Researcher: The target is a carboxypeptidase regulatory-like domain-containing protein from Bradyrhizobium: MVAGRLGLTASVPRNRCFIHVTLRDGQPLAGARIAVEQASGPVPELMYQTDADGHAQIGLPTGEVRLRIFTASGESRSVDINVGAEPDKTYDVTIDPP

The starting binder is a nanobody, numbered sequentially rather than by an antibody scheme: EVQLVESGGGLVQPGGSLRLSCAASGFTFSRYFMSWVRQAPGKGLEWIGVILKRGYAFYNPSLKSLVTISRDNSKNTLYLQMNSLRAEDTATYYCARESTDTSFSRNDAFDIWGQGTTVTVSS

A model of the two together, with the target as the first chain:
């Protein structure tokens, strides 16, 4: 019975990741909202926001992660990234404008 | 079969409140982001907000003070609470499931829609 184990749960390590959101023309997308839609391990349910340079800092487990990126009008795009073991890596994400 | 069915629409007086429900079936409701969208007569679609899997909600800024989205995953139900209703809030209100497909066209942000429920705000 899994419930008979100690109250300790091994957690998947989360790396500090920088998500850099740009439009297809290379312009940063400031003020976008990002949610983690799916990940290989647990993540808090939060809405992150990109800064003026299009960056957001998100702690993510290694492996496949699906991000959902929202505009103020509620349009959204899902993108997949593969988070490596290296901390502080920037993951570039390009969004087609509507 | 995958379904979303809205209910709770009707006639309400200006200044009134109304709670809409959206019953989900045929899929694992708790695994999806869900949205409310409305369409006033003769107008385009207006997104109201999205709710994440465990209840964090994010709203259209123009509507944020008027609406509250919630979900009860044990009942497979999405809710929209609307307050201080005005004539301009007259619309058909839809619940929609956020698509999980990462390769979609502009019109595929939502892969399943309900039939809508009509709210009329009139004295």
């Amino acid at each position: 019975m899994v419930a008979g184990r100690l109250g300790l749960t091994a957690s998947v390590p989360r790396n500090r990741c920088f998500i850099h959101v740009t439009l297809r023309d290379g312009q940063p997308l400031a003020g976008a909202r990002i949610a983690v839609e799916q990940a290989s391990g647990p993540v808090p349910e939060l809405m992150y926001q990109t800064d003026a340079d299009g960056h957001a800092q998100i702690g993510l487990p290694t492996g496949e992660v699906r991000l959902r990126i929202f505009t103020a009008s509620g349009e959204s795009r899902s993108v997949d990234i593969n988070v490596g073991a290296e901390p502080d890596k920037t993951y570039d994400v390009t969004i087609d404008p509507p | 079969e995958v379904q979303l069915v809205e209910s709770g629409g009707g006639l309400v007086q200006p200044g009134g409140s109304l709670r809409l429900s959206c019953a989900a079936s045929g899929f694992t409701f708790s695994r999806y982001f869900m949205s409310w969208v409305r369409q006033a007569p003769g107008k385009g679609l207006e997104w109201i907000g999205v709710i994440l899997k465990r209840g964090y909600a994010f709203y259209n800024p123009s509507l944020k003070s008027l609406v509250t989205i919630s979900r009860d995953n044990s009942k497979n139900t999405l809710y929209l609470q609307m307050n201080s209703l005005r004539a301009e809030d007259t619309a058909t209100y839809y619940c929609a499931r956020e698509s999980t497909d990462t390769s979609f066209s502009r019109n595929d942000a939502f892969d399943i829609w309900g039939q809508g429920t009509t709210v009329t705000v009139s004295s």

Modeller: All structures and outcomes here are computed predictions, not measurements, and real binding may differ.

Researcher: Suppose the binder has tryptophan in place of Phe33 and serine in place of Phe104. Phe33, in CDR1, rests against the target's Ala35, Glu37, Arg68 and Phe70, while Phe104, in CDR3, has no lasting contact. Does it become a poorer binder?

Modeller: Yes, it is predicted to be poorer. No reliable pose emerges, so the new contacts are unknown. Tryptophan may be too bulky for that site, but either change could be responsible.

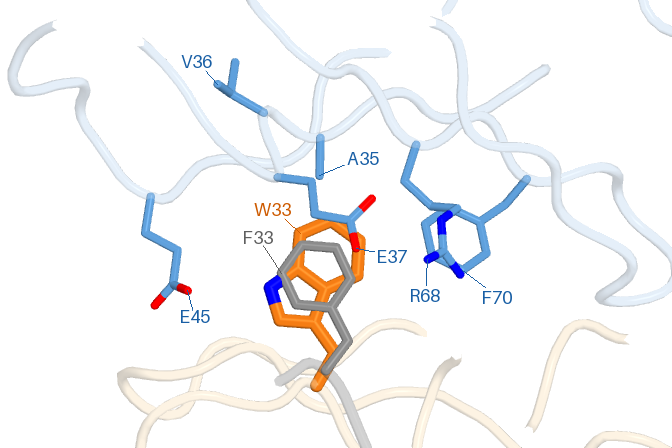
Tryptophan in place of Phe33 near target Ala35, Glu37, Arg68 and Phe70, with the old side chain gray, the new one orange and target residues blue. In every panel, a dashed line is a polar contact in that particular model; a bond that most other predictions lack is treated as absent in the text.

Researcher: In CDR2, Leu52 touches target Ala35 and Glu45, while Tyr56 lies against target Glu45 and Met47. What happens to binding with phenylalanine in place of Leu52 and isoleucine in place of Tyr56?

Modeller: It is predicted to fall sharply, with no clear placement of the binder. A ring at 52 or altered packing at 56 might displace the loop.

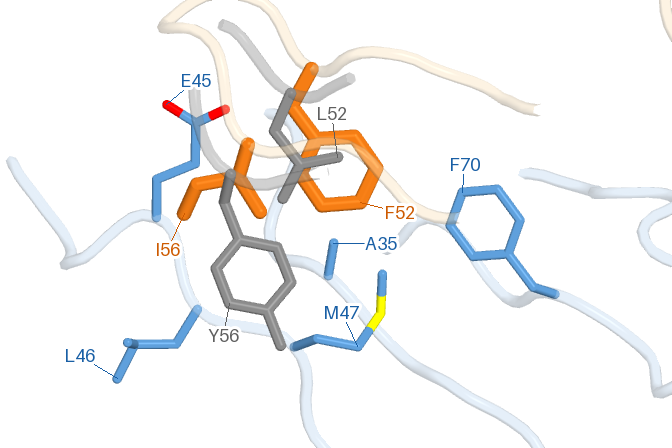
Phenylalanine in place of Leu52 and isoleucine in place of Tyr56, near target Ala35, Glu45 and Met47.

Researcher: Take tryptophan in place of that same Tyr56, plus tyrosine in place of CDR3's Thr102, which meets target Arg66, Ser78 and Val79. Would the binder lose grip?

Modeller: Yes, its predicted grip loosens greatly. The pose is uncertain, but both side chains grow, so crowding is plausible.

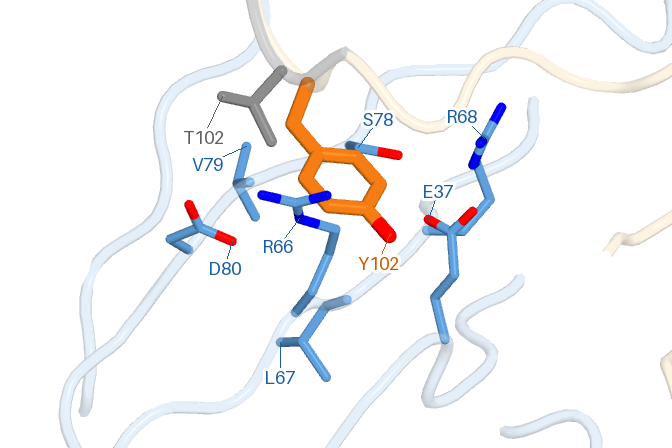
Tyrosine in place of Thr102, overlaid on the earlier pose near target Arg66, Ser78 and Val79.

Researcher: CDR3's Glu98 forms a salt bridge with target Arg68 and a hydrogen bond with target Ser76. Is complex formation favoured or disfavoured by tyrosine in place of Glu98, together with lysine in place of Leu52?

Modeller: Strongly disfavoured in the prediction, which gives no dependable complex. Burying lysine's charge beside target Ala35 could be costly. The salt bridge also goes, though this pair cannot show whether that matters.

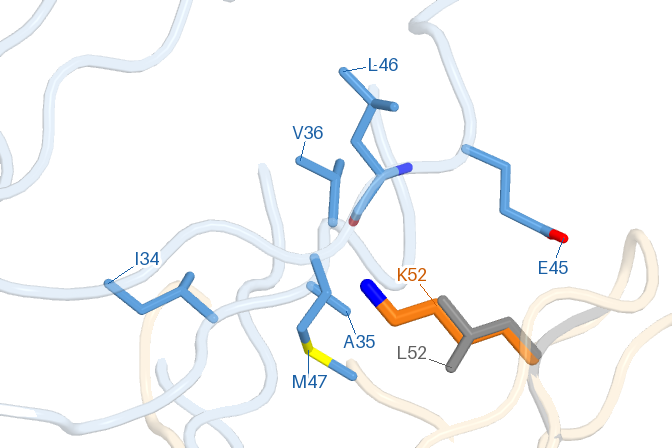
Lysine in place of Leu52, overlaid on the earlier pose near target Ala35, Glu45 and Met47.

Researcher: CDR2's Lys53 and Arg54 hydrogen-bond to the target backbone at Glu37 and Val43 respectively, and their own backbones bond to target Glu45. Is proline in place of Lys53, with lysine in place of Arg54, neutral for binding?

Modeller: No, it is predicted to be very detrimental, leaving the pose unresolved. Proline has no backbone NH to donate to Glu45, and lysine may not reproduce arginine's bonding geometry.

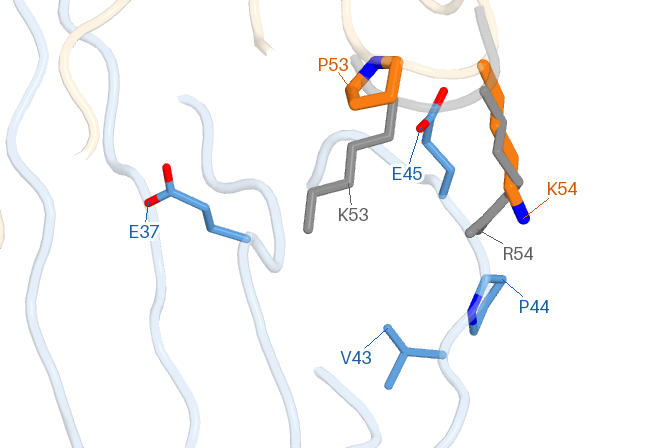
Proline in place of Lys53 and lysine in place of Arg54, near target Glu37, Val43 and Glu45.

Researcher: What about lysine in place of Leu52 with tryptophan in place of Arg54? Both original residues lean on target Glu45. Worth it?

Modeller: Probably not; binding is predicted to drop steeply, and no contacts can be trusted. Both designs with Lys52 fare badly, which suggests a poor site for charge, although neither isolates it.

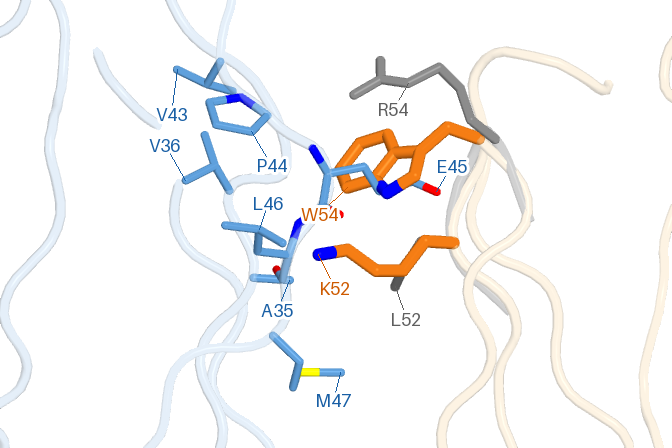
Lysine in place of Leu52 and tryptophan in place of Arg54, overlaid on the earlier pose near target Ala35, Val43 and Glu45.

Researcher: Suppose there is tyrosine in place of both Phe33 and Leu52, which share contact with target Ala35. Is this a poorer binder?

Modeller: Yes, a far poorer one is expected, with no settled pose. Added bulk and hydroxyl groups may not suit the nonpolar surface around Ala35.

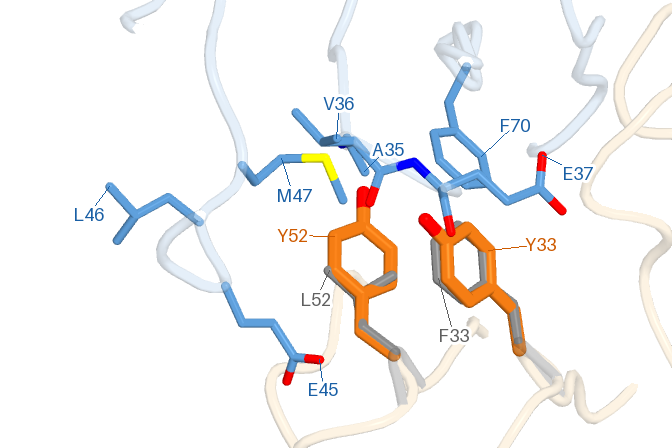
Tyrosine in place of Phe33 and Leu52, overlaid on the earlier pose near target Ala35, Glu45 and Phe70.

Researcher: What happens with methionine in place of Phe33, beside target Phe70, and lysine in place of CDR3's Arg106, which only grazes target Arg77 and Pro98?

Modeller: Predicted binding goes far down, and the binder cannot be placed reliably. The lysine keeps the charge at a marginal contact, so I suspect the loss of the flat ring at 33.

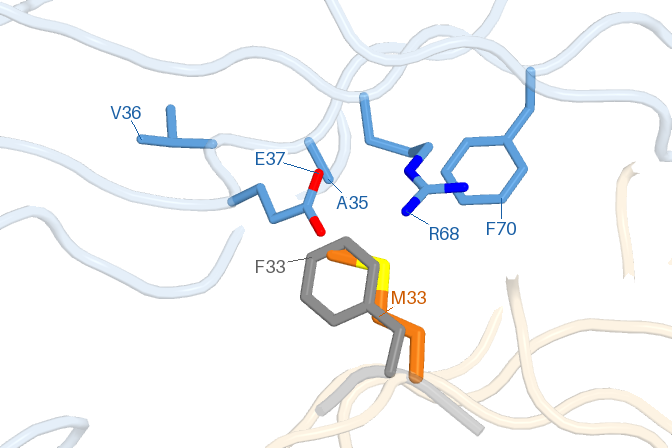
Methionine in place of Phe33, near target Ala35, Glu37, Arg68 and Phe70.

Researcher: CDR2's Val50 sits against target Phe70. With leucine in place of Val50 and valine in place of the unengaged Phe104, would the binder lose grip?

Modeller: Yes, its modelled grip weakens greatly, with no convincing pose. Leucine may overfill the space beside Phe70, or the binder's Phe104 may matter in a way its contacts don't reveal.

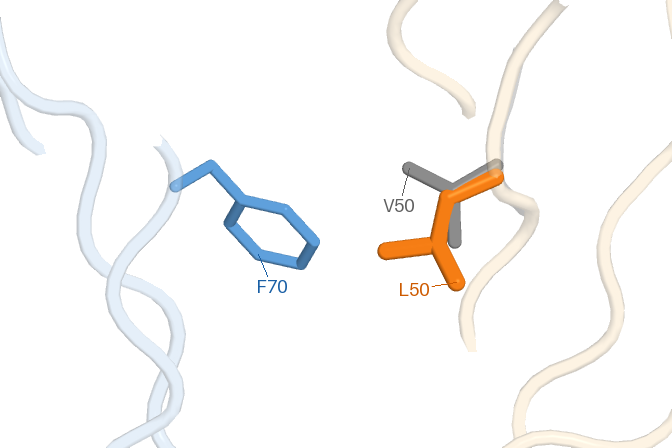
Leucine in place of Val50, near target Phe70.

Researcher: CDR3's Ser99 bonds through its backbone to target Arg68. Is complex formation favoured or disfavoured by phenylalanine in place of Ser99, plus glutamate in place of the peripheral Arg106?

Modeller: Heavily disfavoured, by prediction, and the new contacts are unclear. A large ring at 99 might bend the loop away from Arg68, though the charge reversal could also contribute.

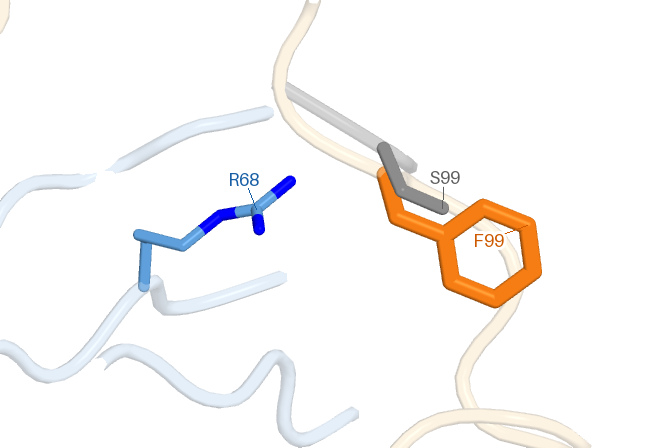
Phenylalanine in place of Ser99, near target Arg68.

Researcher: Consider isoleucine in place of Val50, beside target Phe70, and histidine in place of Arg54, which bonds to target Val43 and Glu45. Is that neutral?

Modeller: No, it is computed to be highly detrimental, without a well-defined complex. Histidine may fall short of the Val43 backbone, and isoleucine may crowd Phe70.

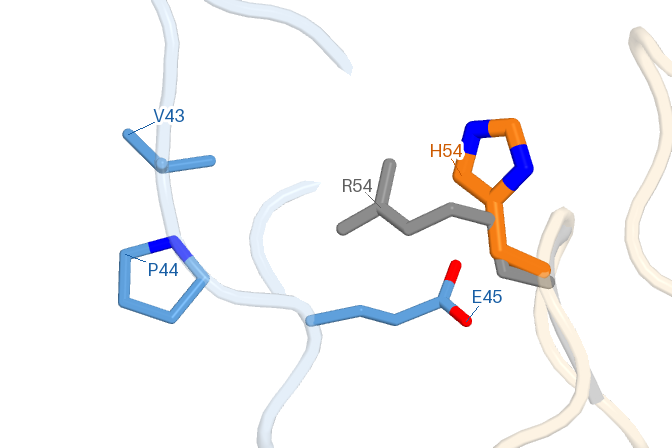
Histidine in place of Arg54, near target Val43, Pro44 and Glu45.

Researcher: I'm thinking about serine in place of both Asp101 and Ala109 in CDR3. Asp101 has no stable contact, and Ala109 just brushes target Arg68. Worth it?

Modeller: Probably, yes. A large gain in binding is predicted, and this replaces the starting sequence as the working design. Ser109 hydrogen-bonds to target Arg77 and the backbone of target Ser76, while its own backbone bonds to Arg68. Ser101 lightly touches target Ser78. The new bonds may anchor CDR3, but removing aspartate's charge could matter too.

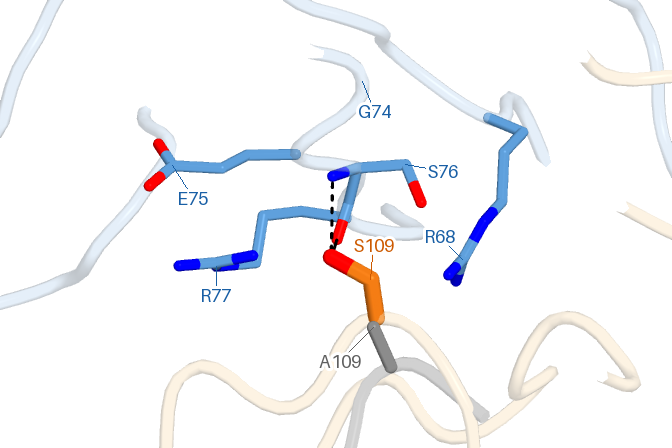
Serine in place of Ala109, near target Arg68, Ser76 and Arg77.

Researcher: Suppose that design has threonine in place of Tyr56, which lies on target Glu45 and Met47, and tyrosine in place of Glu98, the salt-bridge partner of target Arg68. Does it become poorer?

Modeller: No, it is predicted to bind better, and both changes are kept. Thr56 retains the backbone bond to Glu45, and its hydroxyl adds bonds to that residue's side chain and backbone. Tyr98 lies against target Arg68 and Phe70, so aromatic packing may compensate for the salt bridge. That casts further suspicion on Lys52, its earlier companion.

Elsewhere, binder Phe58 and Pro61 gain contact with target Phe70 and Ala72 respectively. Binder Thr100 leaves target Glu37, and Ser109 loses its bonds to target Arg68 and Arg77.

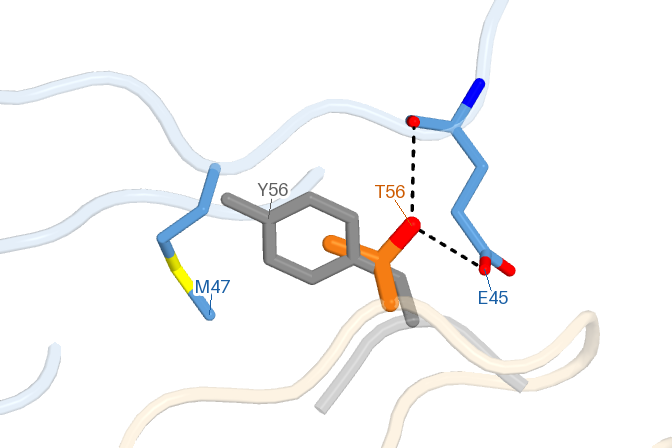
Threonine in place of Tyr56, near target Glu45 and Met47.

Researcher: Binder Thr102 now only skims target Arg66 and Asp80, and Arg106 skims target Arg77. What happens with glutamate in place of Thr102 and leucine in place of Arg106?

Modeller: Binding is expected to go up, and both join the working design. Leu106 rests on target Gly74, while Glu102 just reaches Arg77. Binder Ser101 gains backbone bonds with target Ser78, and Phe104 meets target Thr71, though Thr100 loses a backbone bond to target Arg66. A less positive CDR3 may settle more easily on this arginine-rich surface.

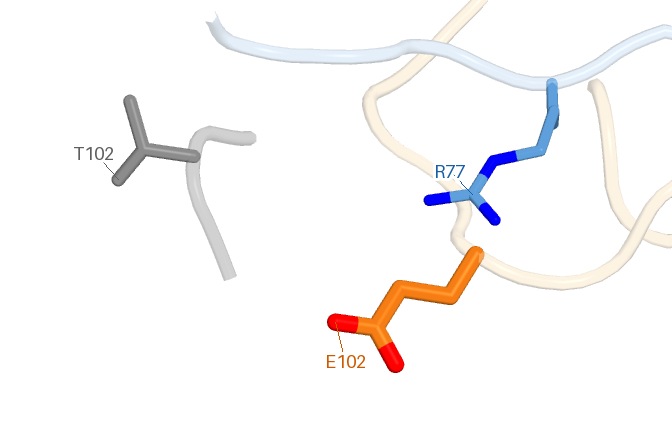
Glutamate in place of Thr102 near target Arg77, with the earlier binder overlaid on the new pose.

Researcher: Binder Leu52 now contacts target Ala35, Glu45 and Met47, and Ser99 keeps its backbone bond to target Arg68. Would valine in place of Leu52 and lysine in place of Ser99 cost grip?

Modeller: Yes, the predicted grip is far looser, with no trustworthy pose, so neither is kept. Valine may be too short to fill the site, and lysine may be repelled by Arg68.

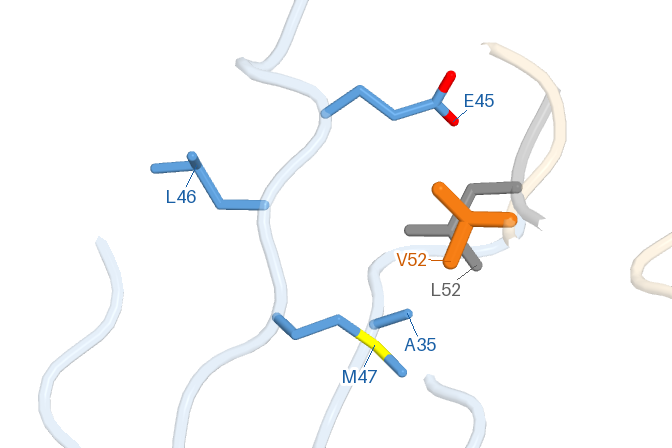
Valine in place of Leu52, near target Ala35, Glu45 and Met47.

Researcher: In CDR3, Asn107 has no persistent contact, and Ser109 hydrogen-bonds to target Ser76. Is complex formation favoured or disfavoured by arginine in place of Asn107 and alanine in place of Ser109?

Modeller: Neither; the prediction is about the same, and the working design stands. Arg107 finds no regular partner, and Ala109 only grazes target Arg68 and Ser76. The hydroxyl at 109 therefore seems dispensable in this setting, unless the arginine offsets its loss.

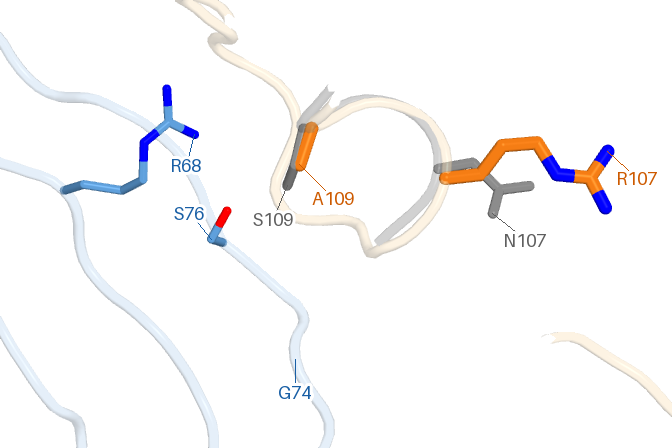
Arginine in place of Asn107 and alanine in place of Ser109, with target Arg68, Gly74 and Ser76.

Researcher: Which design is best overall?

Modeller: The one carrying Thr56, Tyr98, Ser101, Glu102, Leu106 and Ser109, which has a confidently modelled interface and is predicted to bind far better than the start: EVQLVESGGGLVQPGGSLRLSCAASGFTFSRYFMSWVRQAPGKGLEWIGVILKRGTAFYNPSLKSLVTISRDNSKNTLYLQMNSLRAEDTATYYCARYSTSESFSLNDSFDIWGQGTTVTVSS

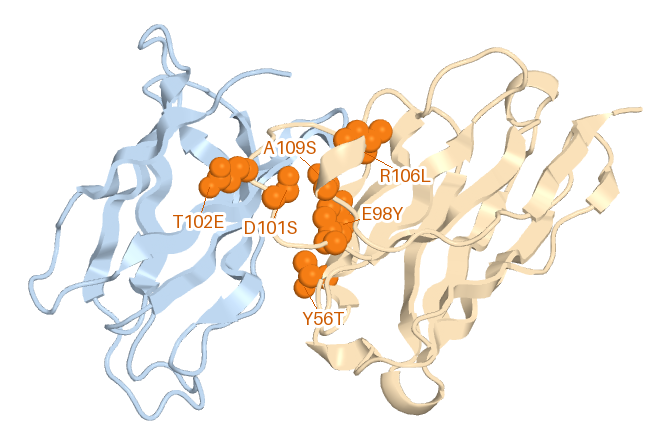
The whole final complex, with the target pale blue, the binder pale orange and side chains that differ from the start as orange spheres.

Researcher: What does this target want from a binder?

Modeller: The changes all come in pairs, so individual preferences are inferences. The predictions favour a closely fitted, largely nonpolar patch over target Ala35, Met47 and Phe70. The binder supplies phenylalanines at 33 and 58, valine at 50 and leucine at 52, with Tyr98 against target Arg68 and framework Trp47 on the neighbouring turn. Target Glu45 takes hydrogen bonds from the binder's backbone at 53 to 56 and a small hydroxyl side chain at 56, while the long Lys53 and Arg54 reach the target backbone.

In CDR3, they favour small polar residues at 99 and 101, and glutamate at 102 paired with leucine at 106. That loop bonds backbone to backbone with target Ser76 and Ser78, and its Phe104 nestles among target residues including Leu29, Ile69 and Ile95.

They disfavour designs that replace binder Phe33, Leu52, Arg54 or Phe104, enlarge Val50 or Ser99, or put proline at 53 or a large nonpolar side chain at 56.